Side-chain swaps in a minibinder against elongation factor Tu domain 2

A phenylalanine on a loop, next to a tyrosine, marked the site examined on domain 2 of elongation factor Tu from Anaerocolumna aminovalerica. The rest of the site lay on strands that mixed nonpolar, polar and acidic side chains. All structures and outcomes described here were computed, and none was checked by experiment.

Target sequence: MGIFNIFSKKEDISELGKYAFEMQIDDIFSLIPTGVVLVGIIRKGKIHTNSDIMIIDKNGKILHKKIVSAMEQFYKPVSFAKKGQAVAIKLDNITKEEINIGNYIVIE

Starting binder, 63 residues: MEELIEEVKEKAKKLIEKYKNDPEALEAIIMPFAQPYLEIKYGGKLDIDHEEFVKELLKRIKQ

A model of the two together, with the target as the first chain:
């Protein structure tokens, strides 16, 4: 099980304590006519529908600022999700091509 | 159902590889992945029990 110690690199963006909420984007789906659904596992903090979030790259560069328009878990809309949970987060007015898998959703 | 399971398993291949040694994370992410994929592709017209689908999908991934 020594392989798990190699995952320390995925924590480089945190700078420990910089963000109250952190989730890495594991997959991206396009919505018609616009918008995306972002899927990931929440690493830190909690998020609500209508939260103001940022999307950052692996180096911490701010790419987008958006509002969570909806969230779902297990085919049910939810208004809240927290550390340890996986969630599908909907964002409006952004395209899949503007985001990459491995980017992060964060809240200050 | 079996054809859909293989389709989703193939589309989730990178997620399965990423979390292959973390079964709790894999179990957590696969349903939030499968739901938007199926809803977008099939427009919510699938006549399936979604809980049973995810259960079977997880079973096939573990094989």
């Amino acid at each position: 099980m020594g392989i798990f110690n190699i995952f320390s690199k995925k924590e480089d963006i945190s700078e420990l304590g910089k963000y109250a909420f952190e989730m890495q984007i594991d997959d991206i789906f396009s919505l018609i006519p616009t918008g995306v659904v972002l899927v990931g596992i929440i690493r830190k903090g909690k998020i609500h529908t209508n939260s103001d979030i940022m999307i950052i790259d692996k180096n911490g560069k701010i790419l987008h600022k958006k509002i969570v328009s909806a969230m779902e878990q297990f085919y049910k809309p939810v208004s809240f999700a927290k550390k340890g949970q996986a969630v599908a987060i909907k964002l409006d007015n952004i395209t899949k091509e503007e985001i990459n898998i491995g980017n992060y959703i964060v809240i200050e | 159902m079996e054809e859909l399971i293989e389709e989703v398993k193939e589309k989730a291949k990178k997620l399965i590889e990423k979390y292959k040694n973390d079964p709790e994370a894999l179990e957590a992410i696969i349903m939030p992945f499968a739901q938007p994929y199926l809803e977008i592709k099939y427009g919510g017209k699938l006549d399936i029990d979604h809980e049973e689908f995810v259960k079977e999908l997880l079973k096939r991934i573990k094989q």

The binder's second helix supplied most of the interface, with the first helix near target Asp26 and the third near target Tyr75. Each variant carried several swaps in the binder and was compared with the running best, initially the starting design.

The first variant was L15R/A34Y. Binder Leu15 had rested against target Asp26, and binder Ala34 had only grazed target Tyr75. Here the swaps sharply lowered predicted binding. No reliable pose emerged, so the cause remained unclear, but placing an arginine near an aspartate was evidently not enough.

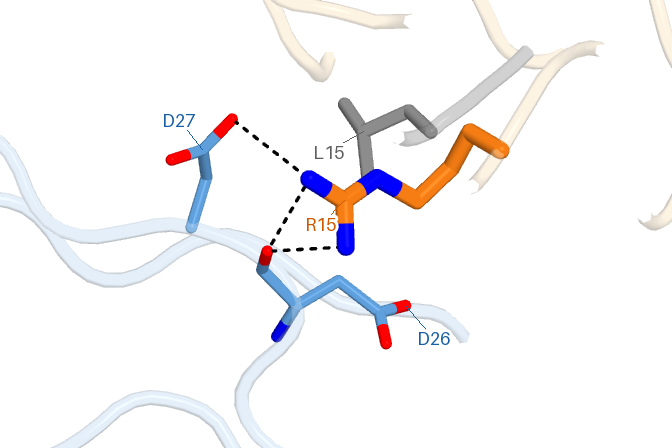
L15R near target Asp26 and Asp27, with the old side chain gray, the new one orange and target residues blue. Only one of the repeated predictions is pictured each time, with dashes for its possible hydrogen bonds; the text goes by what most predictions agree on, which may be fewer bonds.

In I29V/L38F, binder Ile29 had covered target Val39, Gly40 and Ile41, while binder Leu38 had scarcely reached target Tyr75. Predicted binding with this pair worsened greatly, and the binder could not be placed with confidence. The shorter valine may have covered the strand less well, although the added phenylalanine could also have been responsible.

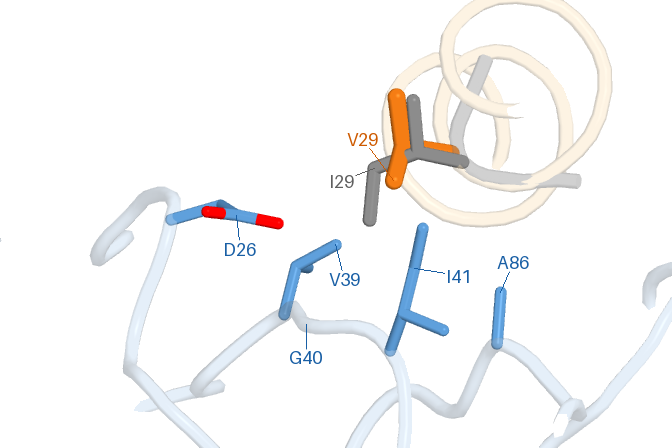
I29V beside target Val39, Gly40 and Ile41.

E39I/E51D changed binder Glu39, which lay near the like charge of target Glu72, and binder Glu51, which had no lasting target contact. Per the model, the pair probably lowered affinity. The pose was uncertain, leaving unexplained why removing an apparent repulsion brought no net benefit.

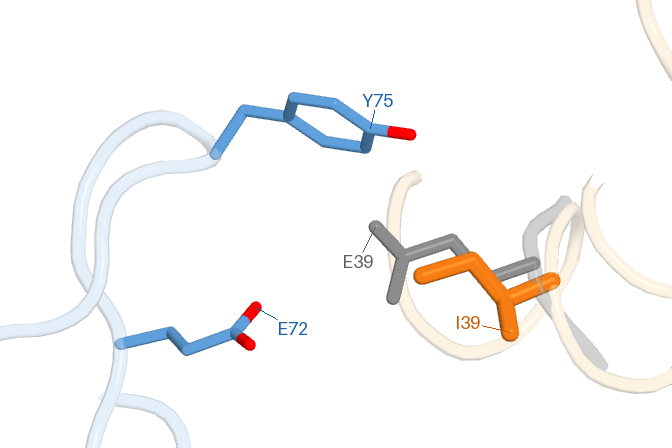
E39I near target Glu72 and Tyr75.

Next came K18P/Y19Q/I29V. Binder Lys18 had formed a hydrogen bond to target Gln24 and a salt bridge with Asp26. Binder Tyr19 had hydrogen-bonded to the same aspartate and, like binder Ile29, touched target Ile41. Relative to the running best, the swaps greatly weakened the predicted association, leaving no dependable pose. Loss of the aspartate's partners was a plausible cause, as was proline's tendency to disrupt a helix.

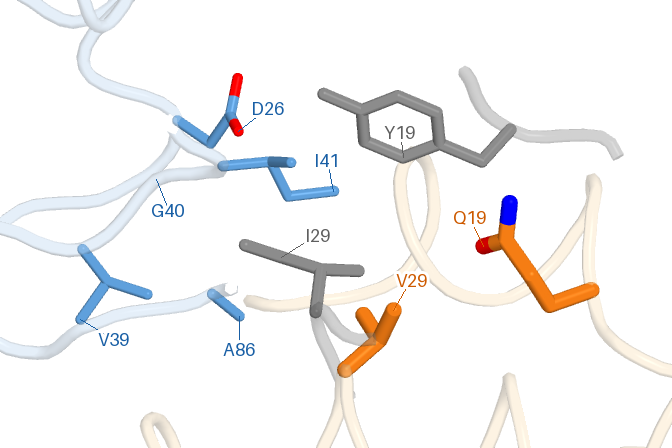
I29V and Y19Q near target Asp26, Val39 and Ile41.

Y19H/I29E replaced the binder tyrosine bonded to target Asp26 and the isoleucine lying over target Val39 to Ile41. Here the swaps lowered computed binding by a wide margin. The complex was poorly defined, but a glutamate would probably have been ill suited to a nonpolar patch bordered by an aspartate.

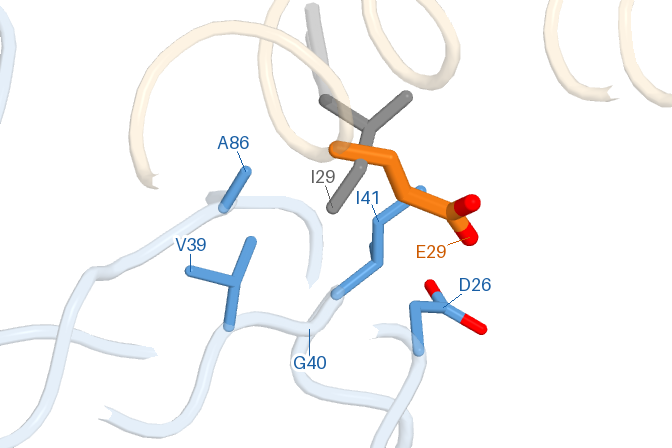
I29E, overlaid on the earlier design's pose, near target Asp26, Val39 and Ile41.

In F33L/P36E/E51R, binder Phe33 had contacted target Asp27 and Phe29, binder Pro36 had met target Phe29 and Val37, and binder Glu51 had lacked a steady partner. Modelled binding with these swaps worsened severely, and no trustworthy placement resulted. Burying a charge against the target's phenylalanine and valine may have contributed, along with losing the ring at binder position 33.

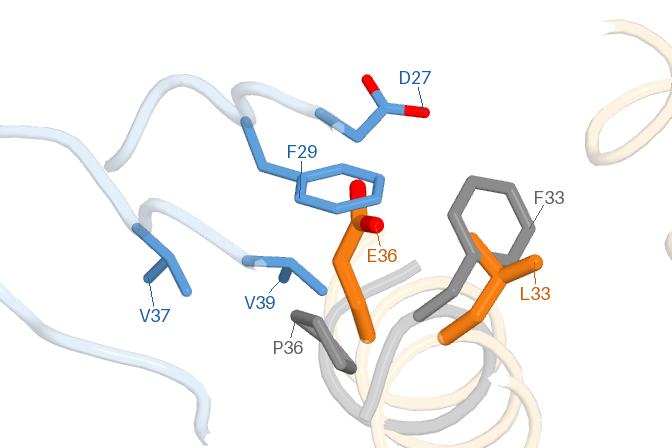
P36E and F33L, overlaid on the earlier design's pose, near target Asp27, Phe29 and Val37.

L15I/K18Q/L38F altered binder Leu15 and Lys18, both against target Asp26, and binder Leu38, at the fringe of target Tyr75. Per the model, the set probably lowered affinity a great deal. The binder's position was unresolved. Neutral glutamine could not have kept the salt bridge, which offered one possible explanation.

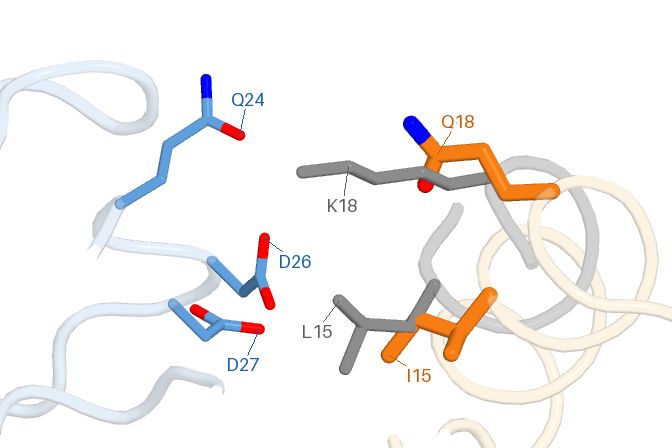
K18Q and L15I, overlaid on the earlier design's pose, near target Gln24, Asp26 and Asp27.

In P32I/I40S, binder Pro32 had touched target Ala86, and binder Ile40 had leaned on target Phe29 and Leu31. Relative to the running best, the pair greatly strengthened the predicted association, and both swaps were carried forward. Binder Ile32 reached across target Val39, Gln73, Ala86, Val87 and Ala88, while binder Ser40 retained only target Phe29. Fuller coverage of the strands and removal of a proline from the helix probably helped, although neither swap was tested alone.

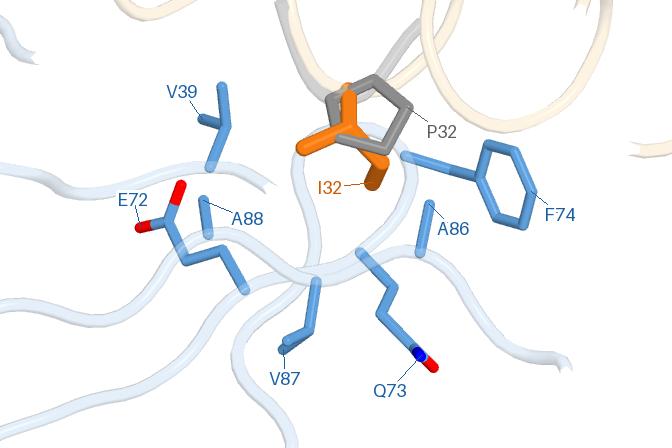
P32I among target Val39, Gln73, Ala86, Val87 and Ala88.

K11A/M31R changed binder Lys11, which made no consistent target contact, and binder Met31, which lay against target Phe74. Here the swaps steeply lowered predicted binding. Without a credible pose, the loss could not be traced to either position.

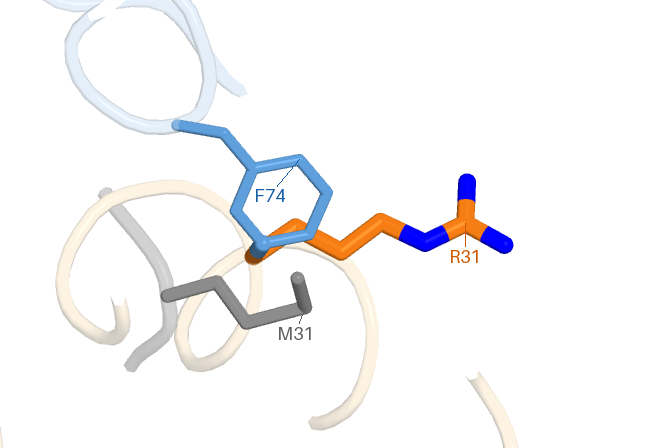
M31R beside target Phe74.

In M31R/P36I/H50P, binder Met31 had touched target Phe74, binder Pro36 had met target Phe29 and Val37, and binder His50 had rested on target Tyr75. Predicted binding with this set improved greatly, and it became the running best. Binder Arg31 stayed on target Phe74, binder Ile36 added target Ala88, and binder Pro50 contacted both loop rings. Binder Gln35 gained packing against target Phe74 and a hydrogen bond to its backbone, while binder Ser40 drew away from target Phe29.

Replacing another proline in the second helix with isoleucine may have seated the binder better against both strands and loop. Because M31R had now appeared in both a large loss and a large gain, its own contribution was unclear.

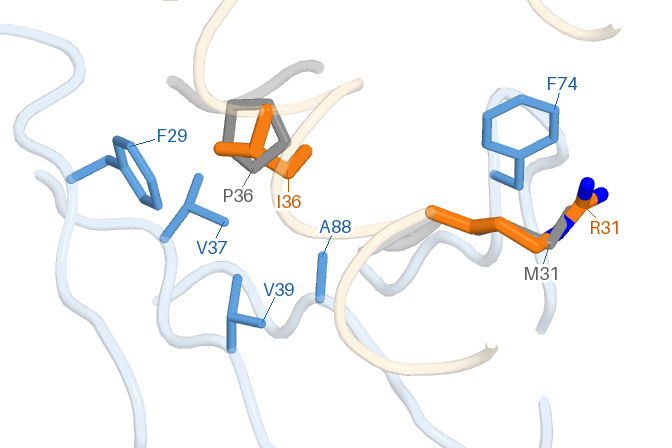
P36I and M31R near target Phe29, Val37, Phe74 and Ala88.

A25W/E39W/S40I enlarged binder Ala25, which brushed target Ile41, binder Glu39, which sat by target Glu72 and Tyr75, and binder Ser40, which skimmed target Phe29 and Ser30. Per the model, the swaps probably lowered affinity substantially. No clear arrangement was found, possibly because the tryptophans crowded the edges of the interface.

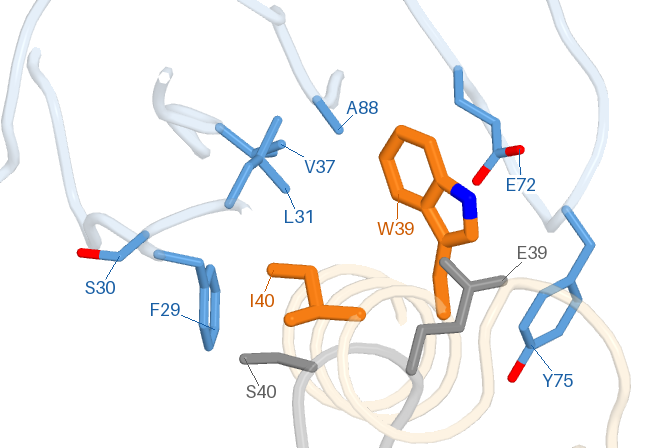
E39W and S40I near target Phe29, Ser30, Glu72 and Tyr75.

I32E/P50E replaced binder Ile32, spread over the target strands around Ala86, and binder Pro50, set against target Phe74 and Tyr75. Relative to the running best, the pair left the predicted association about the same and was not retained. Binder Glu32 lost target Val39 and Ala88 but kept Gln73, Ala86 and Val87 and hydrogen-bonded to the Phe74 backbone. Binder Glu50 still touched both rings. The new hydrogen bond may have offset the lost packing.

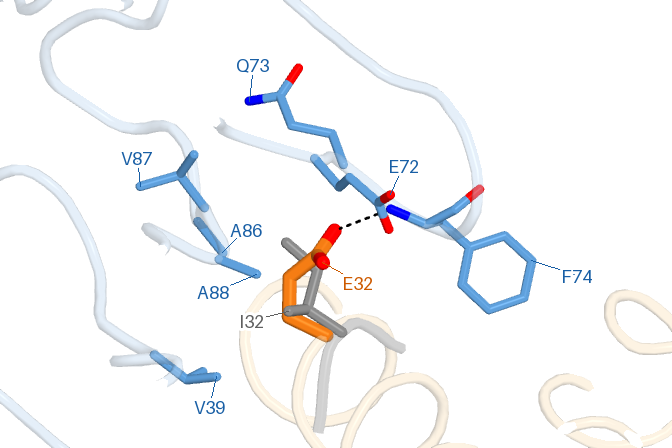
I32E near target Gln73, Phe74, Ala86 and Val87.

In R31E/I32M/Y37L, binder Arg31 had contacted target Phe74, binder Ile32 the strands around target Ala86, and binder Tyr37 the ring of target Phe29. Here the swaps greatly lowered modelled binding. Binder Glu31 and Met32 kept their predecessors' partners, but Leu37 had no stable contact, and binder Ile29 and Ile36 lost part of their strand packing. The tyrosine may have helped hold the helix down, although its role was not isolated.

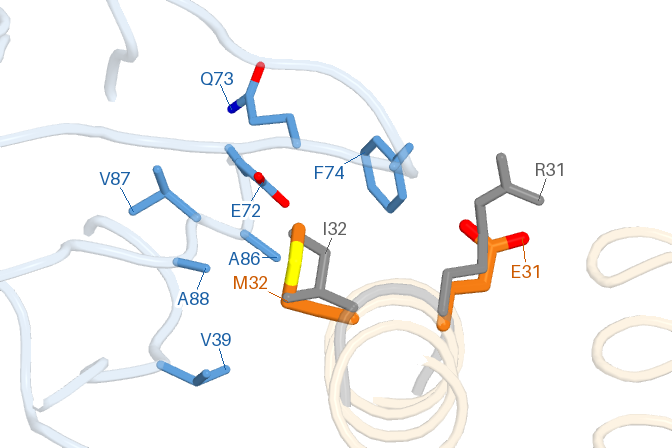
I32M and R31E near target Val39, Gln73, Phe74 and Ala86.

L15Q/Y37H/E39A altered the binder leucine on target Asp26, the tyrosine on target Phe29 and the glutamate beside target Glu72 and Tyr75. Computed binding with these swaps worsened sharply, and the pose became unreliable. The result was consistent with a need for binder Tyr37 but did not establish one.

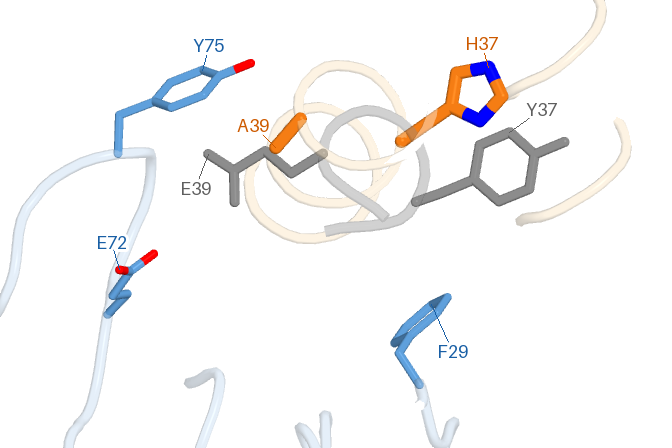
E39A and Y37H near target Phe29, Glu72 and Tyr75.

In R31K/F33L, binder Arg31 had lain on target Phe74, and binder Phe33 on target Asp27 and Phe29. Per the model, the pair probably lowered affinity by a large amount. Both new side chains kept those partners, yet binder Ile32 lost target Gln73 and Ala88, and binder Ile36 lost target Val37. Even chemically similar replacements thus seemed able to loosen neighbouring packing.

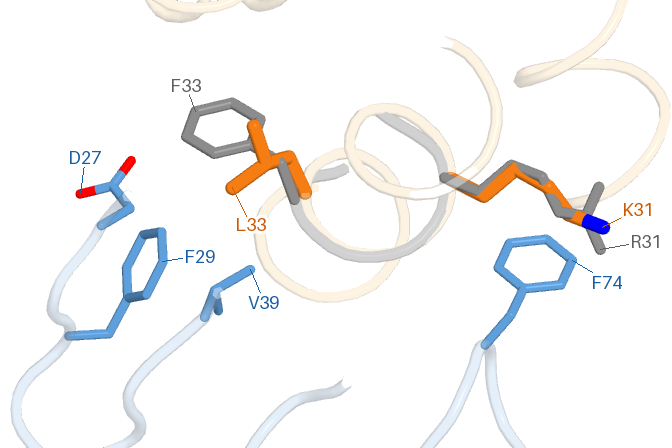
F33L and R31K near target Asp27, Phe29 and Phe74.

L15M/Q35L/P50I changed binder Leu15, on target Asp26, and binder Gln35 and Pro50, both on the target loop. The glutamine had hydrogen-bonded to target Glu72 and the backbone of Phe74 and Tyr75. Relative to the running best, the swaps greatly weakened the modelled association. Binder Met15 kept its contact, Leu35 touched both loop rings without hydrogen bonds, and Ile50 lost target Phe74. The missing bonds probably accounted for part of the decline.

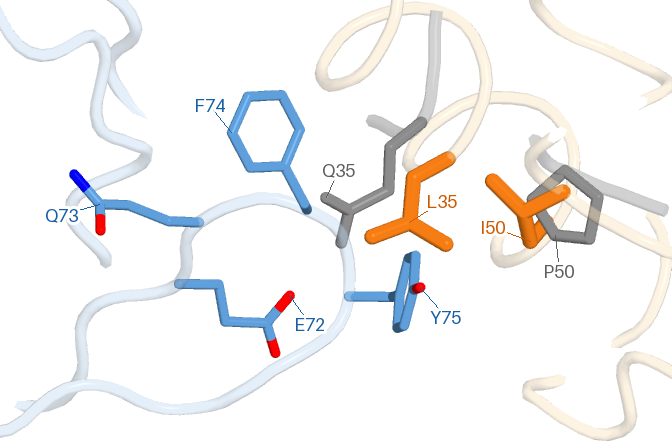
Q35L and P50I near target Glu72, Phe74 and Tyr75.

In L15Y/I29S/R31H, binder Leu15 had met target Asp26, binder Ile29 had covered target Val39 to Ile41, and binder Arg31 had touched target Phe74. Here the swaps heavily lowered predicted binding. Target Asp27 gained a hydrogen bond from binder Tyr15 and a salt bridge from binder Lys14, but binder Ser29 hardly reached the strands. Target Phe74 kept binder His31 while losing binder Pro50 and Glu51. The added polar contacts apparently could not make up for the lost packing.

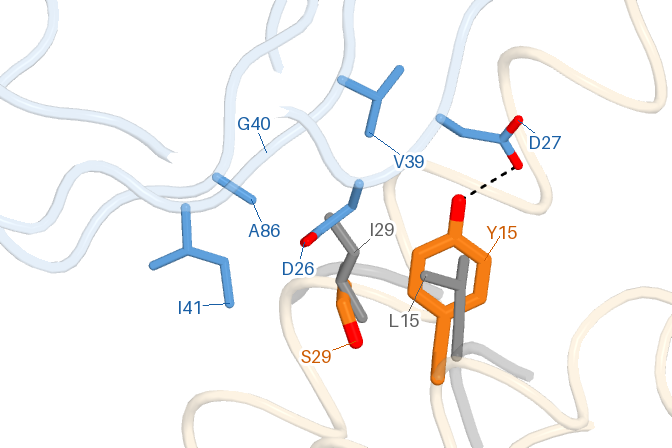
I29S and L15Y near target Asp26, Asp27, Val39 and Ile41.

Y19D/Q35Y/P50N replaced binder Tyr19, bonded to target Asp26, and binder Gln35 and Pro50, which engaged target Phe74 and Tyr75. Predicted binding with this set worsened greatly, and no convincing complex was obtained. An aspartate facing target Asp26 may have been repelled, and a tyrosine was unlikely to reproduce the glutamine's hydrogen bonds.

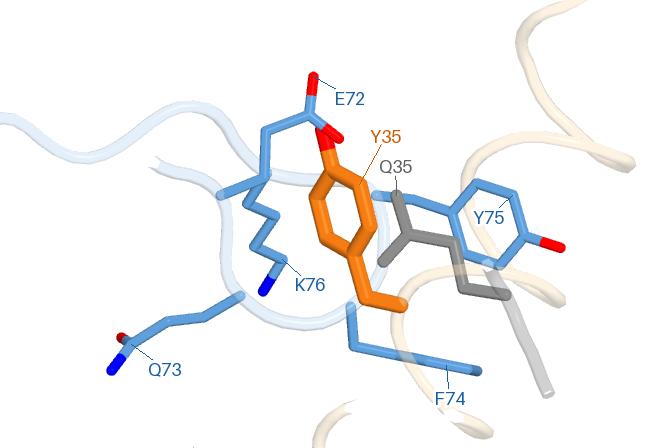
Q35Y, overlaid on the earlier design's pose, near target Glu72, Phe74 and Tyr75.

In A25F/Q35W/I36L, binder Ala25 had grazed target Ile41, binder Gln35 had bonded to target Glu72 and the loop, and binder Ile36 had covered target Phe29, Val37 and Ala88. Per the model, the swaps probably lowered affinity. Binder Phe25 settled on target Ile41, and binder Trp35 touched the loop rings without hydrogen bonds. Neither Leu36 nor Ile32 of the binder reached target Ala88. Extra bulk seemed an incomplete substitute for the earlier bonds and fit.

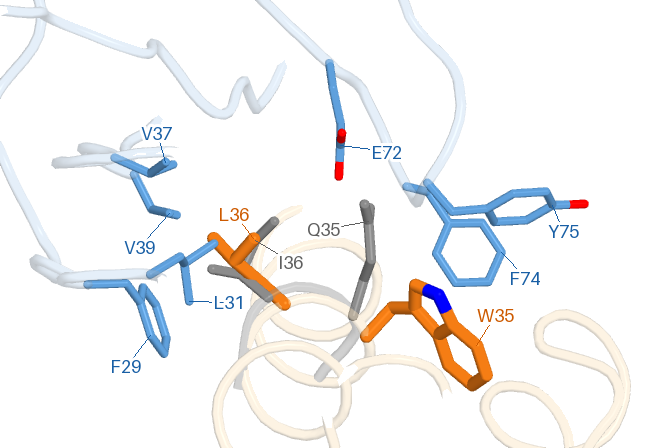
I36L and Q35W near target Phe29, Val37, Phe74 and Tyr75.

The best design overall carried M31R/P32I/P36I/I40S/H50P. It was predicted to bind far better than the start, with a confidently modelled interface.

Final binder: MEELIEEVKEKAKKLIEKYKNDPEALEAIIRIFAQIYLESKYGGKLDIDPEEFVKELLKRIKQ

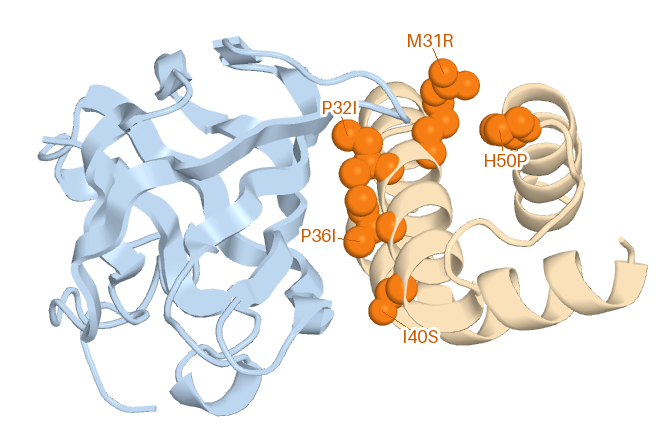
The final complex, with the target pale blue, the binder pale orange and side chains that differ from the start as orange spheres.

Overall, the predictions favored a second helix that covered the target's strands, with isoleucine at binder positions 29, 32 and 36 and the aromatic Phe33 and Tyr37 against target Phe29. Position 32 also tolerated a glutamate that bonded to the target backbone, in the company of P50E. At the target's Phe74 and Tyr75 loop, they favored binder Gln35 for hydrogen bonds, with Arg31 and Pro50 supplying packing. Around target Asp26, they favored keeping binder Leu15 for packing, Lys18 for its positive charge and Tyr19 as a hydrogen-bond donor.

The predictions disfavored designs with proline at binder positions 32 and 36, a smaller or charged residue at 29, leucine in place of the rings at 33 or 37, or a nonpolar or aromatic residue at 35. Added bulk at the margins brought no net gain. Because every variant combined swaps, these preferences remained inferences about individual positions.